# Fitting a nanobody to a CAP domain protein from Eubacterium

An acidic protein surface poses a chemical problem: its carboxylates and exposed backbone groups are comfortable in water, so a binder that covers them must offer something in return. This site, on a CAP domain-containing protein from Eubacterium, mixes such groups with aromatic and aliphatic side chains across loops, strands and helices. All structures and binding effects described here are computed, not measured.

Target sequence: MFYFLSRVRTTECDELFSYTRPDGTSYFTAFKQAGIDDWTRRAENLAEDYDTPAEVVNAWMKSPTHKANIMNGEFEYIGIGCVKVGEHIYWTQEFLTR

Starting nanobody: QVQLQESGGGLVQAGGSLRLSCAVSGIIVSKNAMYWYRQAPGKQRELVAIITKRGKTLYADSAKGRFTISRDNTKNTVYLQMDNLKPEDTAVYYCNATRRVDQYWGQGTQVTVSS

Computed backbone of the complex, before any changes:
Amino acid sequence: MFYFLSRVRTTECDELFSYTRPDGTSYFTAFKQAGIDDWTRRAENLAEDYDTPAEVVNAWMKSPTHKANIMNGEFEYIGIGCVKVGEHIYWTQEFLTR
Amino acid sequence: QVQLQESGGGLVQAGGSLRLSCAVSGIIVSKNAMYWYRQAPGKQRELVAIITKRGKTLYADSAKGRFTISRDNTKNTVYLQMDNLKPEDTAVYYCNATRRVDQYWGQGTQVTVSS
């Protein structure tokens, strides 16, 4: 289920690189569509056009809001997506606590 | 360096119209989603409109049917046409974009709608 969530969100970033989905709903609705509806907290980190996992994680760690999600010890599950579409590479992290 | 600069705000009577502009440098508006947000005094900043990379437009419920987001790729500029303005539309309007991991905001332009 978490693989599908990360895959769906990462693929959507090619049309709309945003925490808002191309259909106008919040990224939260992708959790529900993936069958994940028992969360109390969730978060998402997005990035585009980094070539490696190390580069993207380093970039997120330099951003206070993205770092806060990574460093939040309350999150129990972390999904990661990476998709190349044309000339662009999109990266996602999906965070969940129940 | 990325810069977003809004213009076109002002005082207008209810029922009137304004066109906001967002001049963009450092980000190509035809290759990135572009956003308008607004923030009224004492309220949280709220999304108003989106134009996607492919030109699809999305609107908050409060803006549907009255506001139109568009872009001019040759001028690298994003617009918000606001029609049938209401006092509730009074706010500072911000242009916004995201690239790589960062969000970029303009300084904002004040829109004041008098009854």

Residues are numbered sequentially along each chain, without an antibody numbering scheme. Replacements are always in the binder, and each variant is built on and compared with the reference, the best design up to that point.

## 1. R100D

The R100D variant is predicted to engage the target less strongly than the reference. In CDR3, R100 hydrogen-bonds with the target's E48 and the backbone of D49, and rests against Y50. Aspartate yields no reliable binding geometry, plausibly because it brings negative charge to two acidic residues.

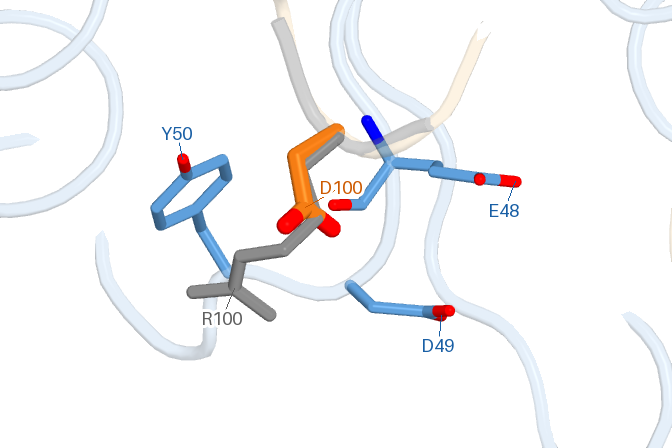
R100D beside target residues E48, D49 and Y50, with the old side chain gray, the new one orange and the target blue. The close-ups each come from a single predicted structure, whose polar contacts are dashed; the description keeps to bonds found in a majority of the models.

## 2. L58M

The binder bearing L58M is expected to perform like the reference. This CDR2 leucine lies against the target's G24, whereas methionine reaches P22 in the same loop. One nonpolar contact seems to stand in for another.

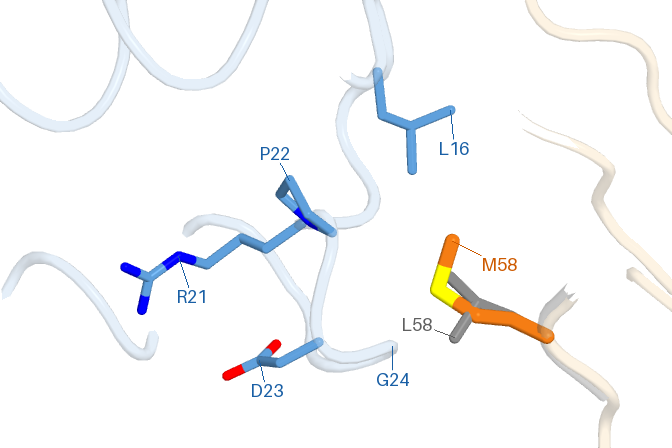
L58M beside the target's L16 and R21 to G24.

## 3. L58Q

Grafting L58Q onto the reference leaves its modelled grip about unchanged. Glutamine trades the G24 contact for a hydrogen bond to the target's P22 backbone, and binder K56 gains a salt bridge with target E15. Position 58 apparently accepts polar and nonpolar side chains alike.

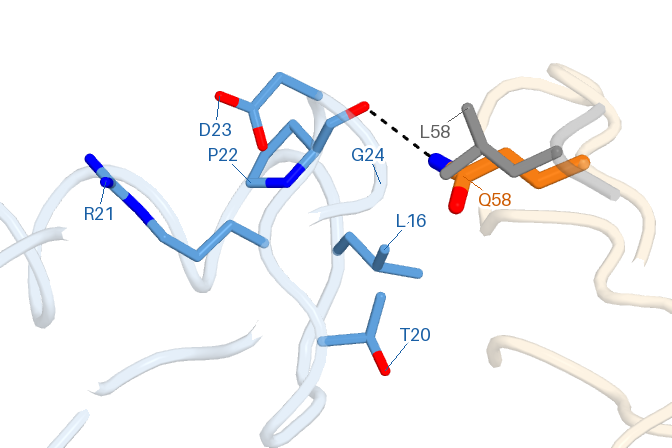
L58Q beside the target's L16 and T20 to G24.

## 4. K53D+R100F

In predicted binding, K53D+R100F is a step backward. K53, in CDR2, forms a salt bridge with the target's E48 and hydrogen bonds with Y90 and the E15 backbone. The variant reverses that charge and puts a rigid ring at position 100, and no dependable pose emerges. Either replacement could be responsible.

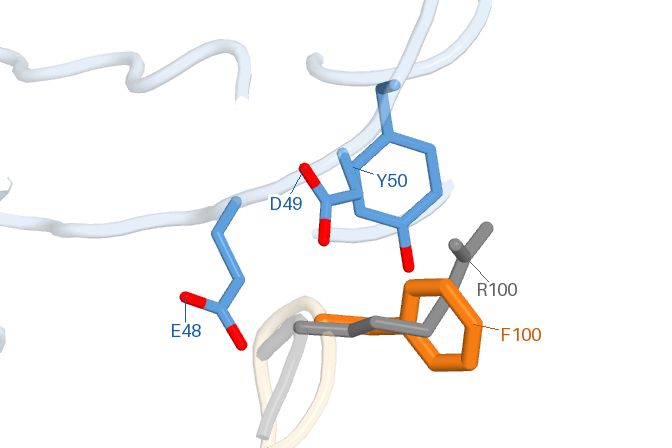
R100F beside the target's E48, D49 and Y50.

## 5. R54L

The computed affinity with R54L roughly equals that of the reference. R54, in CDR2, forms a salt bridge with the target's D14 and leans on E15, while leucine only grazes E15. That ion pair may be worth little, as is common when water competes for the charges.

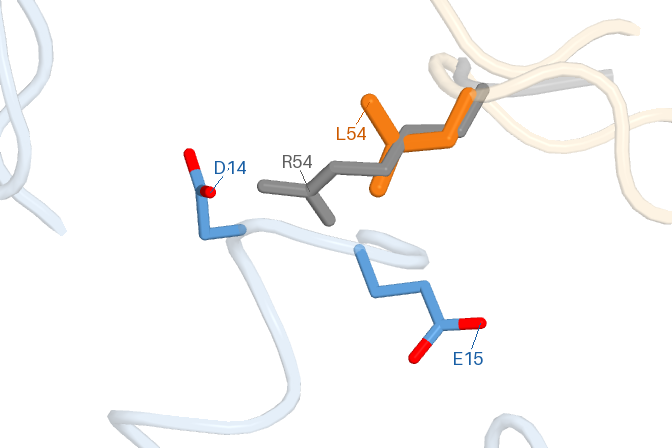
R54L beside the target's D14 and E15.

## 6. V101A

Under V101A, predicted affinity goes down. This CDR3 valine nestles among the target's A47, Y50, A59 and W60. With alanine the binder cannot be placed with confidence, which suggests that a methyl group is too small for this hydrophobic pocket.

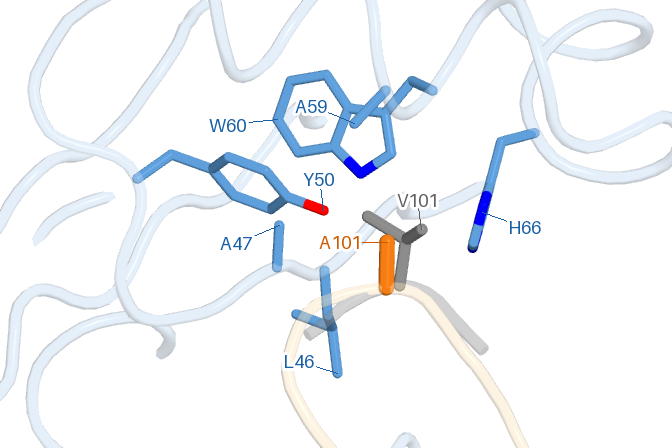
V101A among the target's L46, A47, Y50, A59, W60 and H66.

## 7. K53R

The K53R variant is modelled to engage the target more strongly and becomes the reference. Arginine retains the links to the target's E48 and Y90, loses the backbone bond to E15, and adds contact with H88. Its broad, flat guanidinium probably spans these strand residues better than lysine's amine.

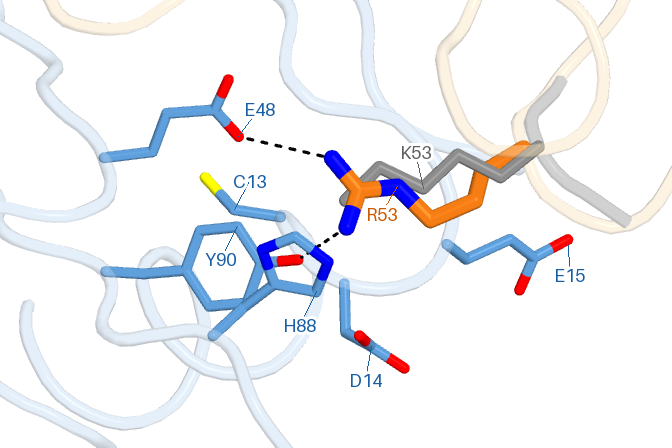
K53R among the target's C13, D14, E15, E48, H88 and Y90.

## 8. T98L+R100Q

The binder bearing T98L+R100Q is predicted to match the reference, which therefore stays. In CDR3, leucine rests on the target's F17 as threonine does. Glutamine keeps the backbone-mediated bonds to target E48 and the Y50 contact, but drops the bond to D49. Positive charge at position 100 looks dispensable.

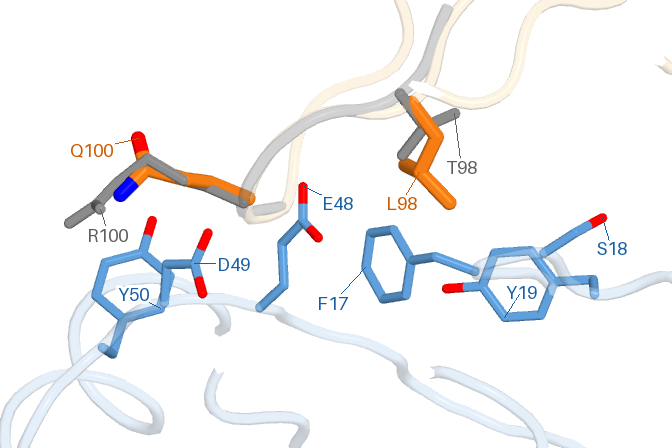
T98L+R100Q beside the target's F17 to Y19 and E48 to Y50.

## 9. T52N

Adding T52N leaves the computed grip much the same. T52, in CDR2, presses against the target's E15 and L16, whereas asparagine just skims D14 and E15. Binder R53 gains a salt bridge to target D49, and binder Y35 leaves target S18. Threonine's contacts seem replaceable.

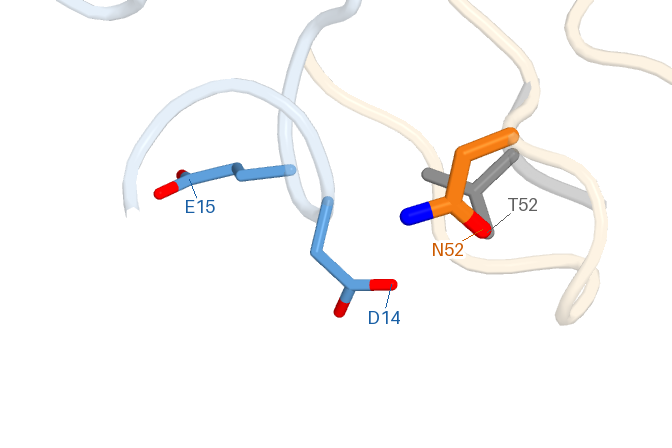
T52N beside the target's D14 and E15, with the old binder laid onto the new pose.

## 10. R100Y

For predicted binding, R100Y is a setback. Arginine's contacts along the target's E48, D49 and Y50 give way to an uncertain pose. Since glutamine is tolerated, the rigid ring is a likelier cause than the lost charge.

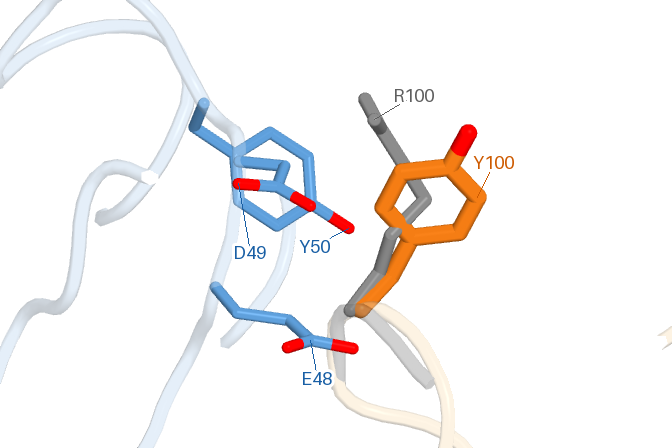
R100Y beside the target's E48, D49 and Y50.

## 11. T52G+R100Q

The expected affinity with T52G+R100Q exceeds that of the reference, and both replacements are carried forward. Glycine hardly meets the target's E15 and L16, but binder R54 now lies against target D14, and binder K56 against target E15 and P22. Binder Y35 loses its contact with target S18. Glutamine holds the target's E48 to Y50 stretch, without arginine's backbone-to-backbone bond. Glycine may let CDR2 settle closer, though this variant alone cannot assign credit.

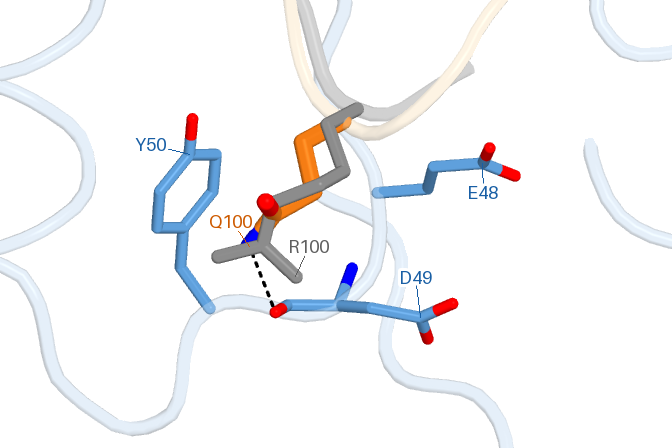
R100Q beside the target's E48, D49 and Y50.

## 12. Q100R

Under Q100R, modelled affinity holds steady, so Q100 stays. Arginine restores the backbone-to-backbone bond with the target's E48 to no clear benefit. This reversal isolates T52G, pointing to glycine as the source of the preceding gain.

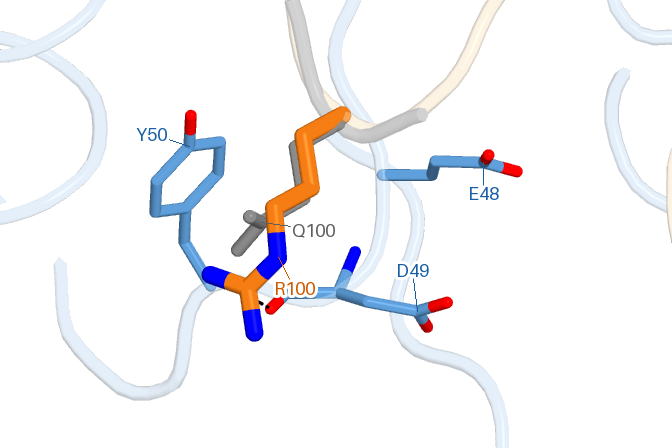
Q100R beside the target's E48, D49 and Y50.

## 13. A33T

The A33T variant is predicted to engage the target far more strongly and becomes the reference. In CDR1, alanine scarcely reaches the target's F17, but threonine hydrogen-bonds to its backbone. Binder Y35 switches its hydrogen bond from that backbone to target S18. Binder I50 gains target T20 while leaving L16, and binder K56 leaves target E15 and bonds to the P22 backbone. The small hydroxyl-bearing side chain seems to improve the fit along this whole loop.

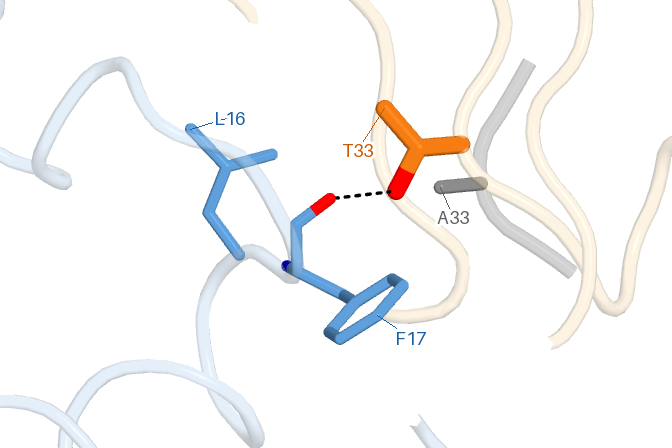
A33T beside the target's L16 and F17.

## 14. T98L

The binder bearing T98L is computed to perform like the reference. Leucine turns faint contacts with the target's F17 and E48 into firm packing on F17. Binder R54 gains a bond to the target's D14 backbone, while binder Q100 loses its bond to target D49, so the changes may cancel.

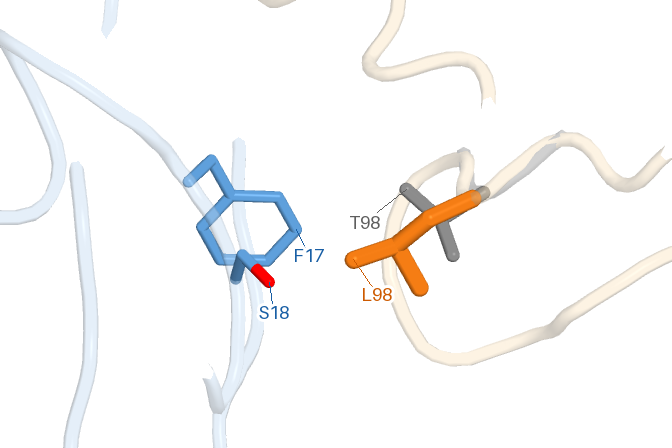
T98L beside the target's F17 and S18.

## 15. R99K

Introducing R99K leaves the predicted grip essentially unchanged. Both side chains at this CDR3 position merely brush the target's E48, although binder T98 now settles on target F17. Exchanging one cation for another at the margin appears to matter little.

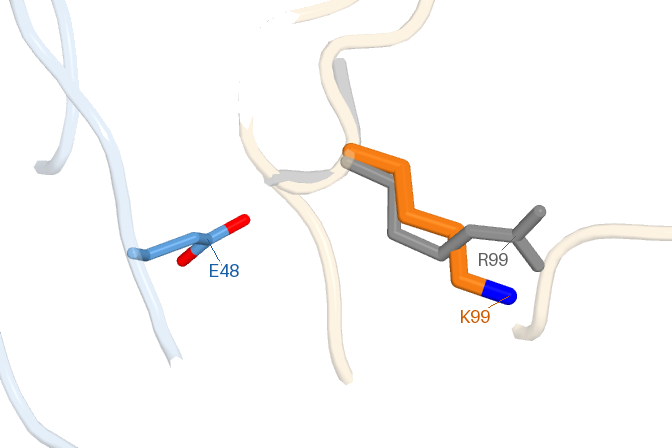
R99K beside the target's E48.

## 16. K56Y

In modelled binding, K56Y loses ground. Tyrosine preserves this CDR2 lysine's packing and backbone hydrogen bond at the target's P22, and also reaches E15 and L16. Binder R53 and R54 gain hydrogen bonds to target H88 and D14, respectively. These added contacts do not explain the decline, though removing a positive charge near an acidic surface might.

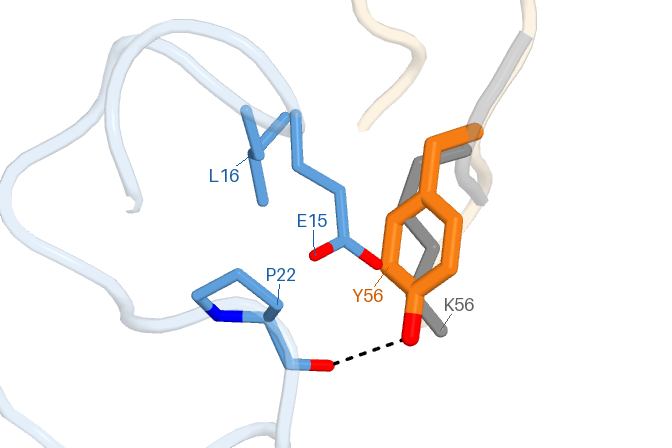
K56Y beside the target's E15, L16 and P22.

## 17. T98L+R99K

The predicted affinity with T98L+R99K is level with the reference. Leucine covers the target's F17, lysine stays at the edge of E48, and binder R54 and Q100 shift as with T98L alone. Two neutral replacements remain neutral together.

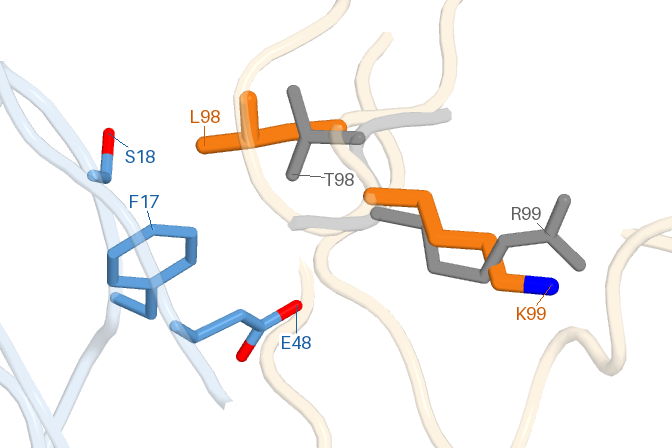
T98L+R99K beside the target's F17, S18 and E48.

## 18. V101H

Under V101H, computed affinity falls sharply. Valine's snug seat among the target's A47, Y50, A59 and W60 is replaced by no trustworthy pose. Histidine is larger and more polar, so together with V101A this suggests a pocket selective for size and hydrophobicity.

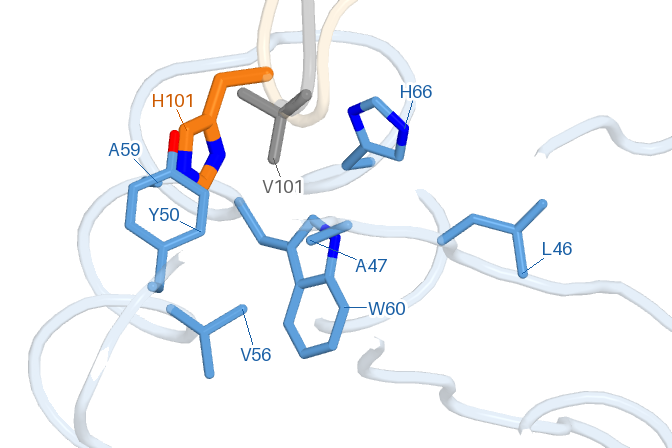
V101H among the target's L46, A47, Y50, V56, A59, W60 and H66, with the variant laid onto the earlier design's pose.

## 19. G52D

The G52D variant is expected to engage the target far less strongly. Glycine sits lightly by the target's L16, and aspartate leaves the binder without a convincing placement. Earlier designs accommodate threonine and similarly sized asparagine here, so repulsion from the target's D14 and E15 is likelier than bulk alone.

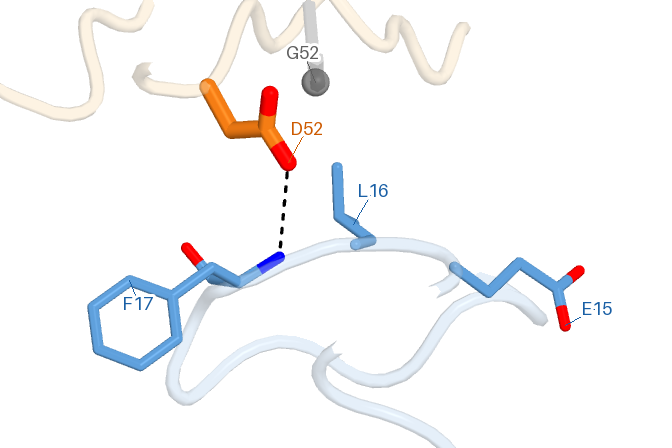
G52D beside the target's E15, L16 and F17.

## The resulting design

The best design carries A33T+T52G+K53R+R100Q. It is predicted to bind far better than the starting nanobody, with a confidently modelled interface.

Final sequence: QVQLQESGGGLVQAGGSLRLSCAVSGIIVSKNTMYWYRQAPGKQRELVAIIGRRGKTLYADSAKGRFTISRDNTKNTVYLQMDNLKPEDTAVYYCNATRQVDQYWGQGTQVTVSS

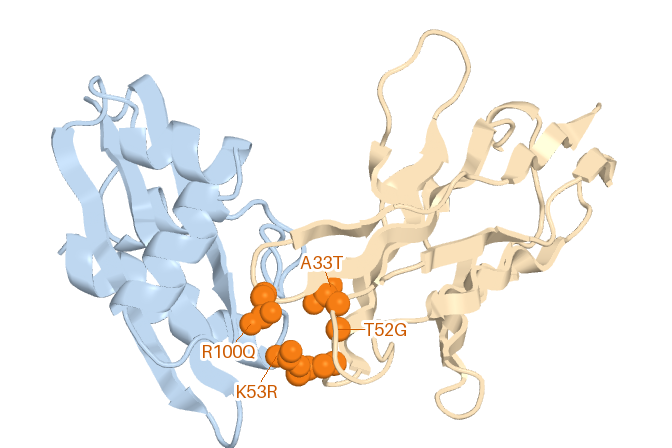
The final complex, with the target pale blue, the binder pale orange and side chains that differ from the start as orange spheres.

## What this target wants

The predictions favor a small hydrogen-bonding side chain, threonine, at binder position 33, facing the target's F17 backbone while binder Y35 meets target S18. They favor valine at 101 for the pocket of target A47, Y50, A59 and W60, and arginine at 53 against target E48, D49, H88 and Y90. Glycine does best at 52, and lysine beats tyrosine at 56. Position 100 suits a long, flexible polar residue, glutamine or arginine, along the target's E48 to Y50 stretch.

Binder positions 54, 58, 98 and 99 tolerate the replacements tried without predicted gain. The models argue against aspartate at 52 or 100, an aromatic ring at 100, and either shrinking valine 101 or making it bulky and polar. Extra contacts alone are a poor guide to predicted affinity at this site.